# Antibody Fv changes against a Nonomuraea cupin domain-containing protein

Target, a cupin domain-containing protein from Nonomuraea: MPIVLSPEDVVSHDTDARRIWRLLTPETCGANLGAVAGLVAYKYRSPADEPPAGQLGEGHARAEFYYVTQGAGVVRTPAERLEIAAGQAFVIEAGIPHTIWSDQPDQPVLTFYVSLK

Starting Fv, numbered sequentially along each chain: VH: DVQLQESGPSLVKPSQTLSLTCSVTGDSITSNFRSWIRKFPGNRLEYMGYVSDSGSTYYNPSLKSRISITRDTSKNQYYLDLNSVTTEDTATYYCANGSYAYWGQGTLVTVSA VL: DIVLTQSPATLSVTPGNSVSLSCRASQSIYKELHWYQQKSHESPRLLIKAASTRESGIPSRFSGSGSGTDFTLSINSVETEDFGMYFCQQAYTQLATFGGGTKLEIK

Computed backbone of the complex, before any changes:
Amino acid sequence: MPIVLSPEDVVSHDTDARRIWRLLTPETCGANLGAVAGLVAYKYRSPADEPPAGQLGEGHARAEFYYVTQGAGVVRTPAERLEIAAGQAFVIEAGIPHTIWSDQPDQPVLTFYVSLK
Amino acid sequence: DVQLQESGPSLVKPSQTLSLTCSVTGDSITSNFRSWIRKFPGNRLEYMGYVSDSGSTYYNPSLKSRISITRDTSKNQYYLDLNSVTTEDTATYYCANGSYAYWGQGTLVTVSA
Amino acid sequence: DIVLTQSPATLSVTPGNSVSLSCRASQSIYKELHWYQQKSHESPRLLIKAASTRESGIPSRFSGSGSGTDFTLSINSVETEDFGMYFCQQAYTQLATFGGGTKLEIK
Repeated sequence: MPIVLSPEDVVSHDTDARRIWRLLTPETCGANLGAVAGLVAYKYRSPADEPPAGQLGEGHARAEFYYVTQGAGVVRTPAERLEIAAGQAFVIEAGIPHTIWSDQPDQPVLTFYVSLK
Repeated sequence: DVQLQESGPSLVKPSQTLSLTCSVTGDSITSNFRSWIRKFPGNRLEYMGYVSDSGSTYYNPSLKSRISITRDTSKNQYYLDLNSVTTEDTATYYCANGSYAYWGQGTLVTVSA
Repeated sequence: DIVLTQSPATLSVTPGNSVSLSCRASQSIYKELHWYQQKSHESPRLLIKAASTRESGIPSRFSGSGSGTDFTLSINSVETEDFGMYFCQQAYTQLATFGGGTKLEIK
């Protein structure tokens, strides 16, 4: 029988840049899950605060898969600055530095993400 | 709106630790990367390092284990510690945000006996 | 490290004339080149980001061009307030590096 979870079922991890709900994890779904998944709300960033290529941090050990559920924003990698919007999906390859933000002052961009183990 | 301000001592003796504070107003320090840059006499600028929005750090390899950048999110401040200074560390020190659109006014630190 | 070479080191100009400042990178940095103005006793002021994008509040007489390794800052009809130091900075790698600067001074 499938386990059904909502954001209300977990404690979010909040920063000034984003809010993260870790929904599908070994703790919530069992050790054999093979991935973690959840929701991230990315906050607005004004054009004056956009980072250059050298200010994106480090990439993750594994690829991450994203689907945009609400809003619009930007995904920035060293090579690209891409506009994203609700209904779109994208992948960030393992090891690629990146940052995501909303381009709408009043609204975050919300994504469902999957990170493989 | 967004303002950054460096504070700390203007005179430090050789072998001591140089410690500076960047106070940020009008923005949260965890919304962006936060950097330290210094300008030596003779107009040479050197990037020192950053603390990311998640709290991870990057340091200029030339400063290696001498440098530490930390933050206190409750005070909306981030810090530079540079250990074992010599007279060659005499410079004007700037804090800046990750887009480089906002800089502090700079603080001159002189290292002398 | 990526080395940025600025030329000329000093440029004397009469207000009203136009000038171009050069910055050359030791390897391709794509368009990740920033230009700054720094007047005496002031902090650096970002003029141009990403080679050609003028920062908000910067007068239209400032423009940037180039990609790869060769970059230019142009100032059309220099005004007296424009005198000072100009630096380029690559922001492509985590270790940002700066050019040695060009001093723009009144002739």

All structures and binding outcomes here are predictions, with no experimental measurements behind them.

## Design 1: heavy-chain serine 99 to proline, light-chain glutamine 94 to isoleucine

These changes leave the Fv a far weaker predicted binder. Heavy-chain Ser99 hydrogen-bonds to the target's Ala48 backbone and rests against Asp49, whereas light-chain Gln94 only grazes the target. The variant cannot be placed reliably, but proline, lacking hydrogen-bond donors, is a plausible cause. The starting Fv remains the working design.

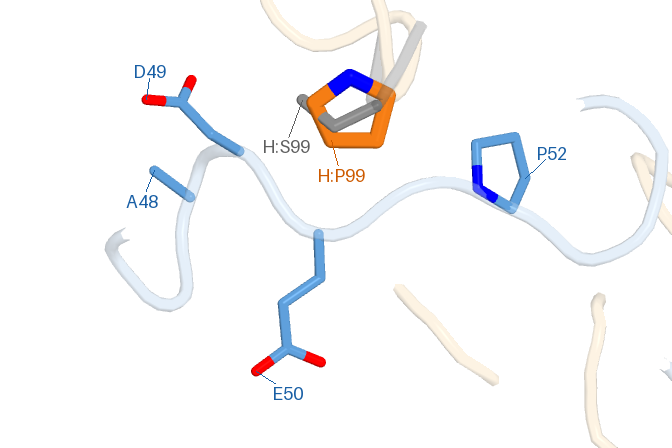
Heavy-chain serine 99 to proline, with the old side chain gray, the new one orange, and target Ala48, Asp49, Glu50 and Pro52 blue. Each close-up shows one of several predicted models, with close polar atoms joined by dashes; a bond that most other predictions lack is treated as absent in the text.

## Design 2: heavy-chain phenylalanine 33 to histidine and aspartate 53 to tyrosine

In this variant, modelled binding is far weaker than in the working design, and no dependable complex emerges. Heavy-chain Phe33 originally covers target Gln55, Leu56 and Gly57, while heavy-chain Asp53 lies at the interface's edge. Histidine's polarity or tyrosine's bulk could be responsible.

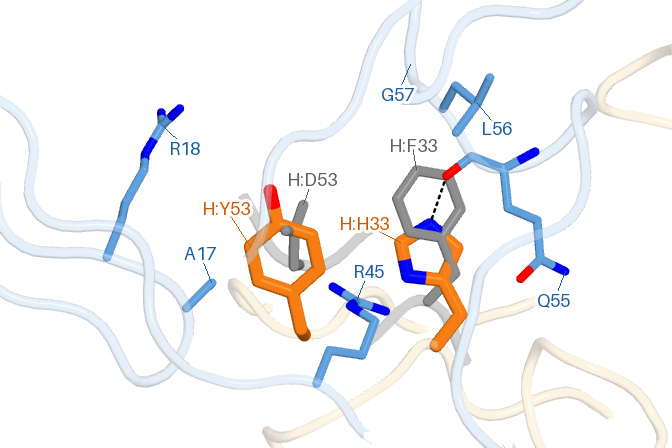
Heavy-chain phenylalanine 33 to histidine and aspartate 53 to tyrosine, with target Arg18, Gln55, Leu56 and Gly57.

## Design 3: heavy-chain asparagine 97 to tryptophan, light-chain alanine 91 to tryptophan

The double substitution sharply reduces predicted affinity. Light-chain Ala91 sits against target Pro52, and heavy-chain Asn97 brushes target Ala48 and Asp49. Either tryptophan may crowd this stretch, though no trustworthy structure is available to check.

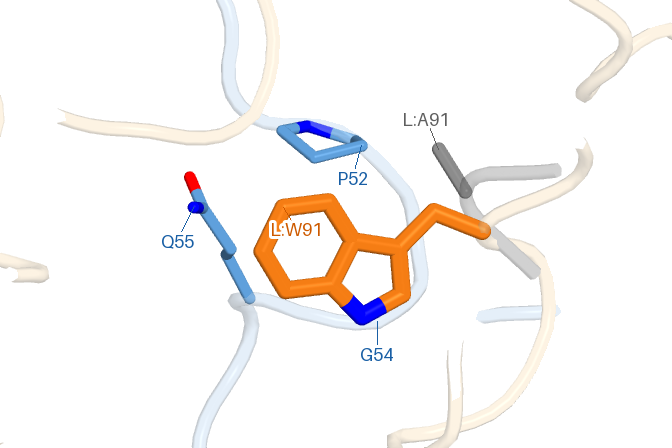
Light-chain alanine 91 to tryptophan, with target Pro52, Gly54 and Gln55.

## Design 4: heavy-chain asparagine 32 to lysine and tyrosine 100 to phenylalanine

With these changes, the Fv is predicted to bind more tightly. In CDR-H1, Asn32 hydrogen-bonds to the backbone of target Asp49; Lys32 instead lies against that residue and forms a salt bridge with it. In CDR-H3, Phe100 keeps tyrosine's packing against target Pro52 and Gln55 but gives up the hydrogen bond to Gln55. Charge pairing may outweigh that loss, although neither change is tested alone. Both enter the working design.

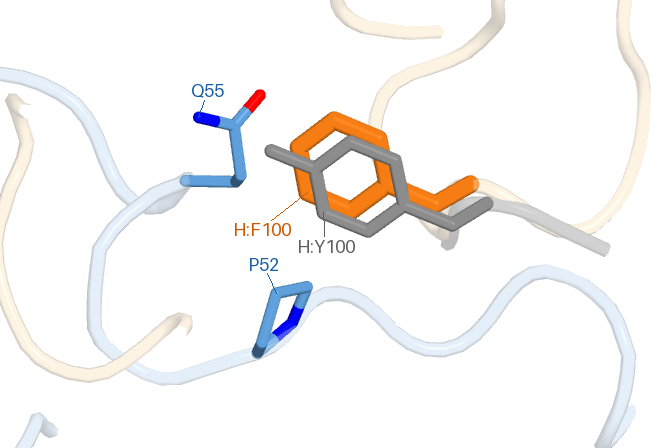
Heavy-chain tyrosine 100 to phenylalanine, with target Pro52 and Gln55.

## Design 5: light-chain alanine 91 to valine

The prediction for the valine variant is that it binds better. Like alanine, this CDR-L3 residue contacts target Pro52 and shares a backbone hydrogen bond with Gly54. Its extra methyl groups probably fill the space beside the proline ring more snugly. Val91 is carried forward.

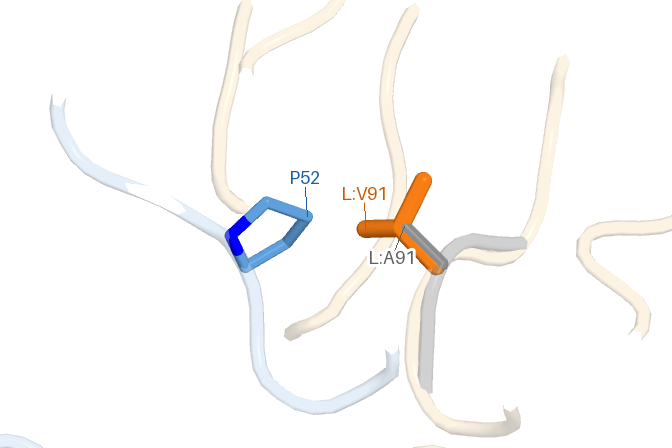
Light-chain alanine 91 to valine, with target Pro52.

## Design 6: light-chain valine 91 to leucine

Set against the working design, the leucine variant shows far inferior computed binding. Leucine keeps valine's contacts, but heavy-chain Phe100 loses target Pro52, and light-chain Tyr92 loses its backbone bond to target Gly54. The longer side chain seems to push the target loop away from these neighbours, and valine stays.

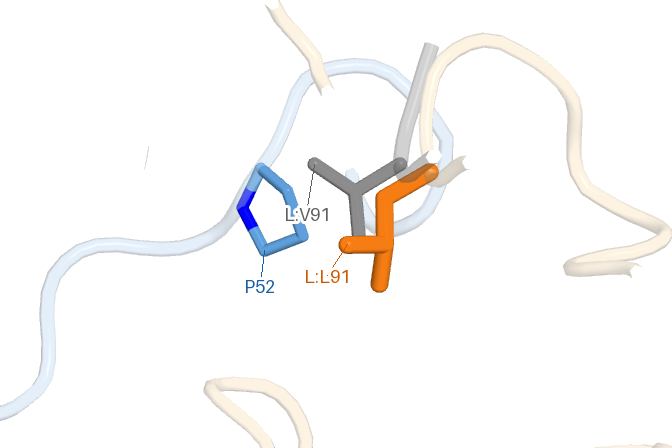
Light-chain valine 91 to leucine, with target Pro52.

## Design 7: heavy-chain phenylalanine 100 to isoleucine, light-chain tyrosine 92 to phenylalanine

This pair leaves the Fv a weaker predicted binder. Light-chain Phe92 gains packing against target Ala53 and Pro78, but heavy-chain Ile100 retains only target Gln55, losing Pro52. Other losses include the hydrogen bond from heavy-chain Tyr47 to target Gln55. Removing the ring at position 100 may cost more than the new packing returns.

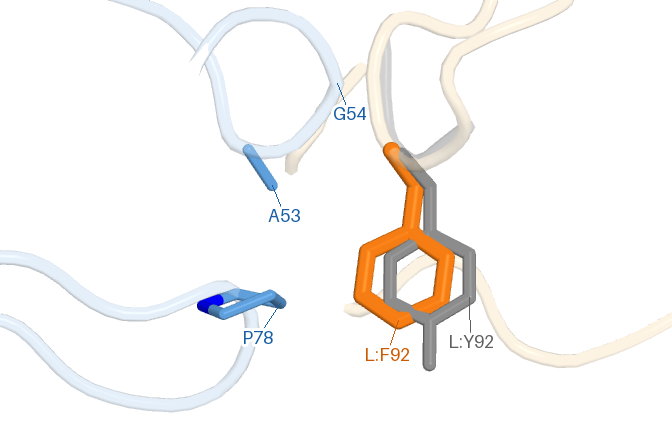
Light-chain tyrosine 92 to phenylalanine, with target Ala53, Gly54 and Pro78.

## Design 8: light-chain threonine 93 to serine and glutamine 94 to proline

In this variant, modelled binding is about as strong as in the working design. Both CDR-L3 positions only skim the target around Gly54, before and after, which may explain their tolerance. Neither change is kept.

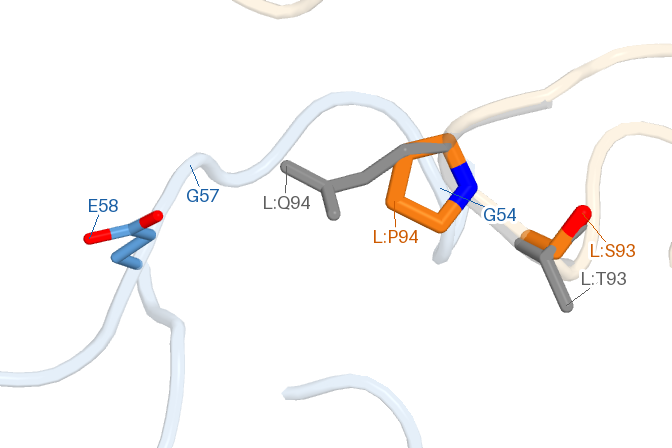
Light-chain threonine 93 to serine and glutamine 94 to proline, with target Gly54, Gly57 and Glu58.

## Design 9: heavy-chain serine 28 to asparagine and lysine 32 to tryptophan

These substitutions reduce predicted affinity. Heavy-chain Asn28 preserves serine's hydrogen bond and packing with target Asp16. Heavy-chain Trp32 settles against target Arg45 and Pro51, abandoning Asp49, so the lost salt bridge is the likelier cause.

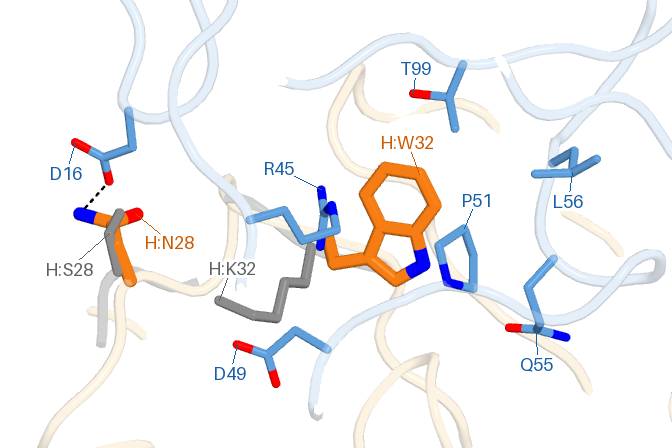
Heavy-chain serine 28 to asparagine and lysine 32 to tryptophan, with target Asp16, Arg45, Asp49 and Pro51.

## Design 10: heavy-chain threonine 30 to aspartate and serine 35 to alanine

With these changes, the Fv is expected to bind about as tightly. Heavy-chain Asp30 contacts target Thr15 but replaces a hydrogen bond to Asp16 with a nearby like charge. Heavy-chain Ala35 loses a faint contact with target Gln55. New contacts from heavy-chain Ser31 and Tyr50 may compensate. The working design is unchanged.

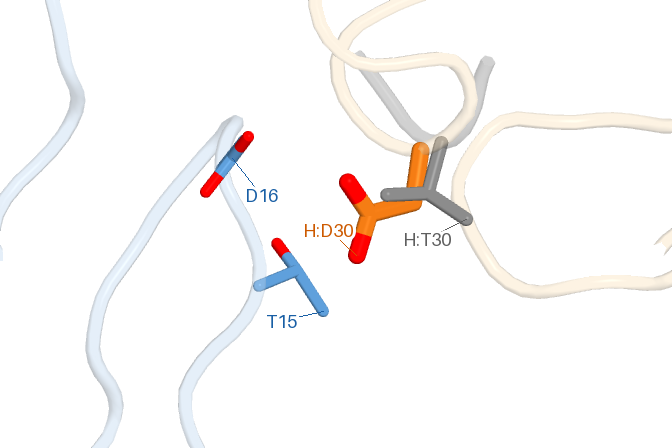
Heavy-chain threonine 30 to aspartate, with target Thr15 and Asp16.

## Design 11: heavy-chain serine 99 to lysine and tyrosine 102 to threonine

The prediction here is that the variant binds worse. Heavy-chain Lys99 keeps serine's contacts and adds a salt bridge to target Asp49, but heavy-chain Lys32 loses its own hold on that residue. The lysines appear to compete for the same carboxylate. Heavy-chain Thr102 also drops tyrosine's slight contact with target Ala48 and Asp49, which may contribute.

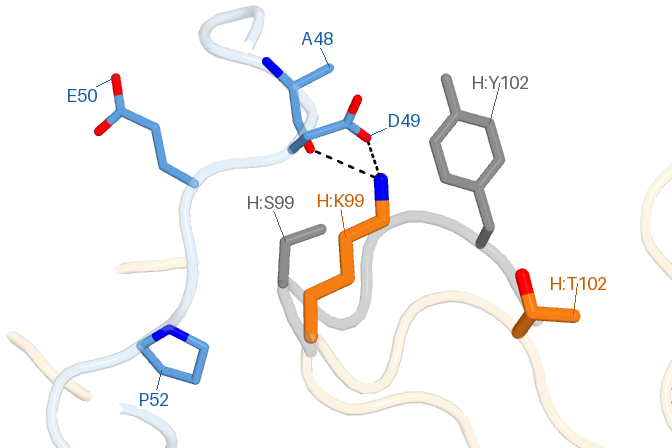
Heavy-chain serine 99 to lysine and tyrosine 102 to threonine, with target Ala48 and Asp49.

## Design 12: light-chain glutamate 32 to alanine

Compared with the working design, the alanine variant has far inferior predicted binding and cannot be positioned reliably. In CDR-L1, Glu32 lies against target Ala53, hydrogen-bonds to its backbone and forms a salt bridge with Arg76. Alanine can make neither polar interaction, suggesting that the glutamate anchors this side of the interface.

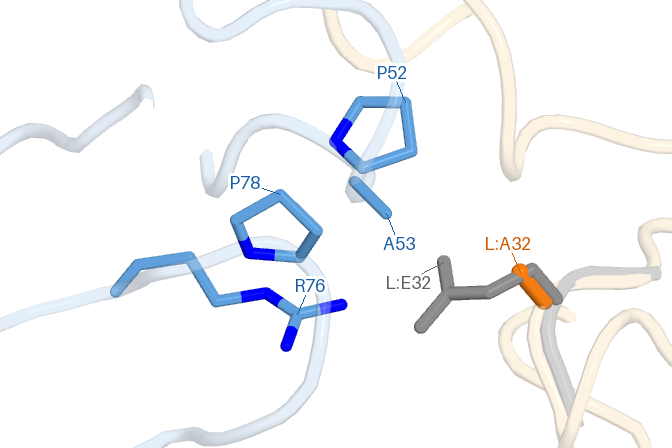
Light-chain glutamate 32 to alanine, with target Pro52, Ala53, Arg76 and Pro78.

## Design 13: light-chain tyrosine 30 to lysine and tyrosine 92 to tryptophan

These changes make the Fv a stronger predicted binder. Light-chain Trp92 retains the backbone bond to target Gly54 and adds packing against Ala53 and Pro78, a nonpolar patch suited to a broad ring. Light-chain position 30 makes no lasting target contact with either side chain. Tryptophan is therefore the likelier contributor, though its effect is not isolated. Both changes join the working design.

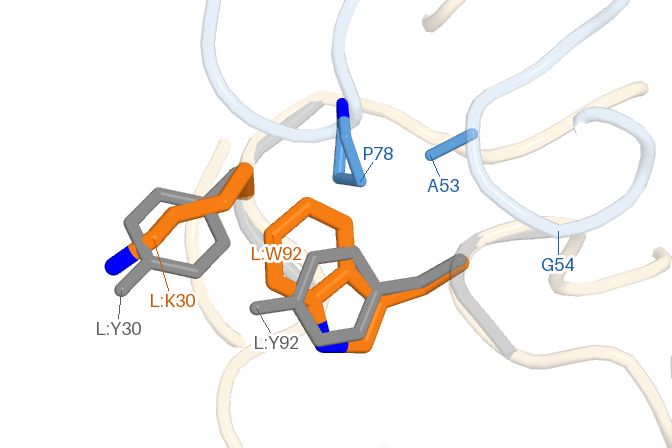
Light-chain tyrosine 30 to lysine and tyrosine 92 to tryptophan, with target Ala53, Gly54 and Pro78.

## Design 14: heavy-chain aspartate 53 to serine and glycine 98 to arginine

In this variant, computed binding is far weaker, with no credible bound arrangement. In the working design, heavy-chain Asp53 forms a salt bridge with target Arg18, which serine cannot supply. Heavy-chain Gly98 lies just beside target Pro51, Pro52 and Gln55, where arginine may not fit. Either change could explain the drop.

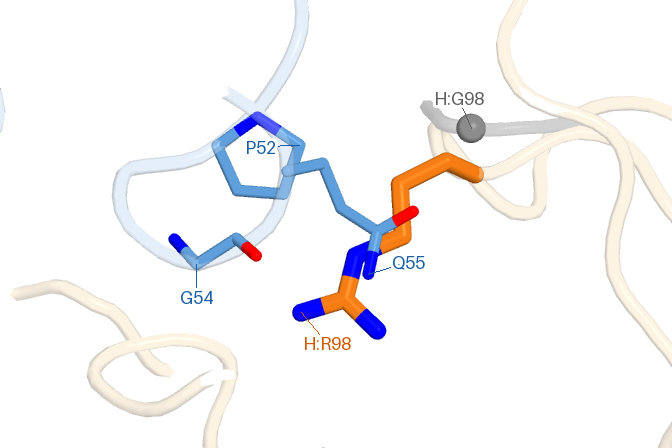
Heavy-chain glycine 98 to arginine, overlaid on the earlier design's pose, with target Pro52, Gly54 and Gln55.

## Design 15: heavy-chain serine 99 to glycine, light-chain tryptophan 92 to tyrosine

These substitutions lower predicted affinity. Heavy-chain Gly99 gives up serine's contacts with target Ala48 and Asp49, and light-chain Tyr92 no longer covers target Ala53 and Pro78. The salt bridge to target Arg18 and heavy-chain Phe100's contact with target Pro52 also disappear. Both changes plausibly contribute.

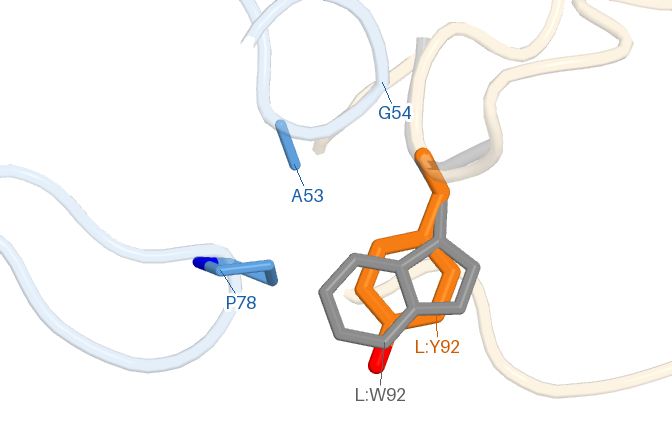
Light-chain tryptophan 92 to tyrosine, with target Ala53, Gly54 and Pro78.

## Design 16: heavy-chain phenylalanine 33 to tyrosine, light-chain tryptophan 92 to leucine

With this pair, the Fv is predicted to bind much less tightly. Heavy-chain Tyr33 gains a hydrogen bond to the target's Gly57 backbone but loses packing against Leu56 and Gly57. Light-chain Leu92 misses target Ala53 and Pro78, while heavy-chain Phe100 loses its packing and Tyr47 its hydrogen bond. The new polar contact apparently cannot offset such widespread loosening.

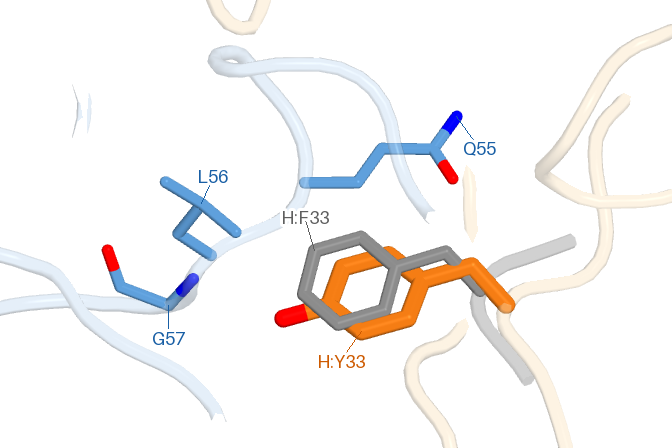
Heavy-chain phenylalanine 33 to tyrosine, with target Gln55, Leu56 and Gly57.

## The final design and what the predictions favor

Design 13 is the best overall: VH: DVQLQESGPSLVKPSQTLSLTCSVTGDSITSKFRSWIRKFPGNRLEYMGYVSDSGSTYYNPSLKSRISITRDTSKNQYYLDLNSVTTEDTATYYCANGSFAYWGQGTLVTVSA VL: DIVLTQSPATLSVTPGNSVSLSCRASQSIKKELHWYQQKSHESPRLLIKAASTRESGIPSRFSGSGSGTDFTLSINSVETEDFGMYFCQQVWTQLATFGGGTKLEIK

It carries heavy-chain Lys32 and Phe100 with light-chain Lys30, Val91 and Trp92. Its predicted binding is far better than that of the starting Fv, and its interface is modelled with moderate confidence.

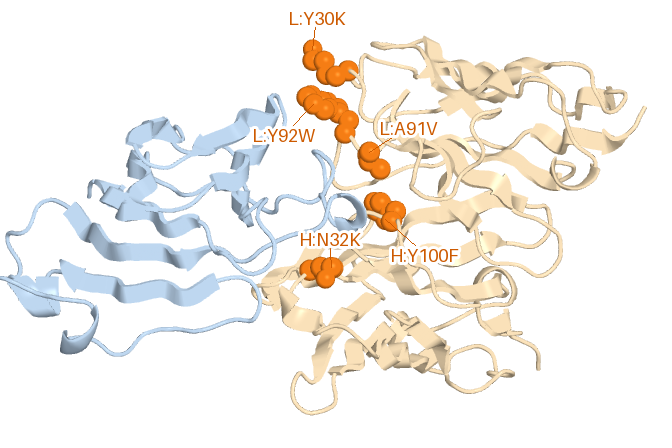
The final complex, with the target pale blue, the binder pale orange and side chains that differ from the start as orange spheres.

The predictions favor close nonpolar packing around the target loop from Pro52 to Gly57. Phenylalanines suit heavy-chain positions 33 and 100, valine fits light-chain position 91, and tryptophan at light-chain position 92 spans target Ala53 and Pro78.

Around this core, they favor complementary charges: light-chain Glu32 for target Arg76, heavy-chain Lys32 for target Asp49, and heavy-chain Asp53 for target Arg18. A small hydrogen-bonding serine suits heavy-chain position 99.

The clearest changes to avoid are removing light-chain Glu32's carboxylate and enlarging light-chain position 91 beyond valine. Evidence elsewhere comes from paired changes and is less certain, but it argues against a second lysine competing for target Asp49, bulky residues at heavy-chain positions 97 and 98, and more polar rings at heavy-chain position 33.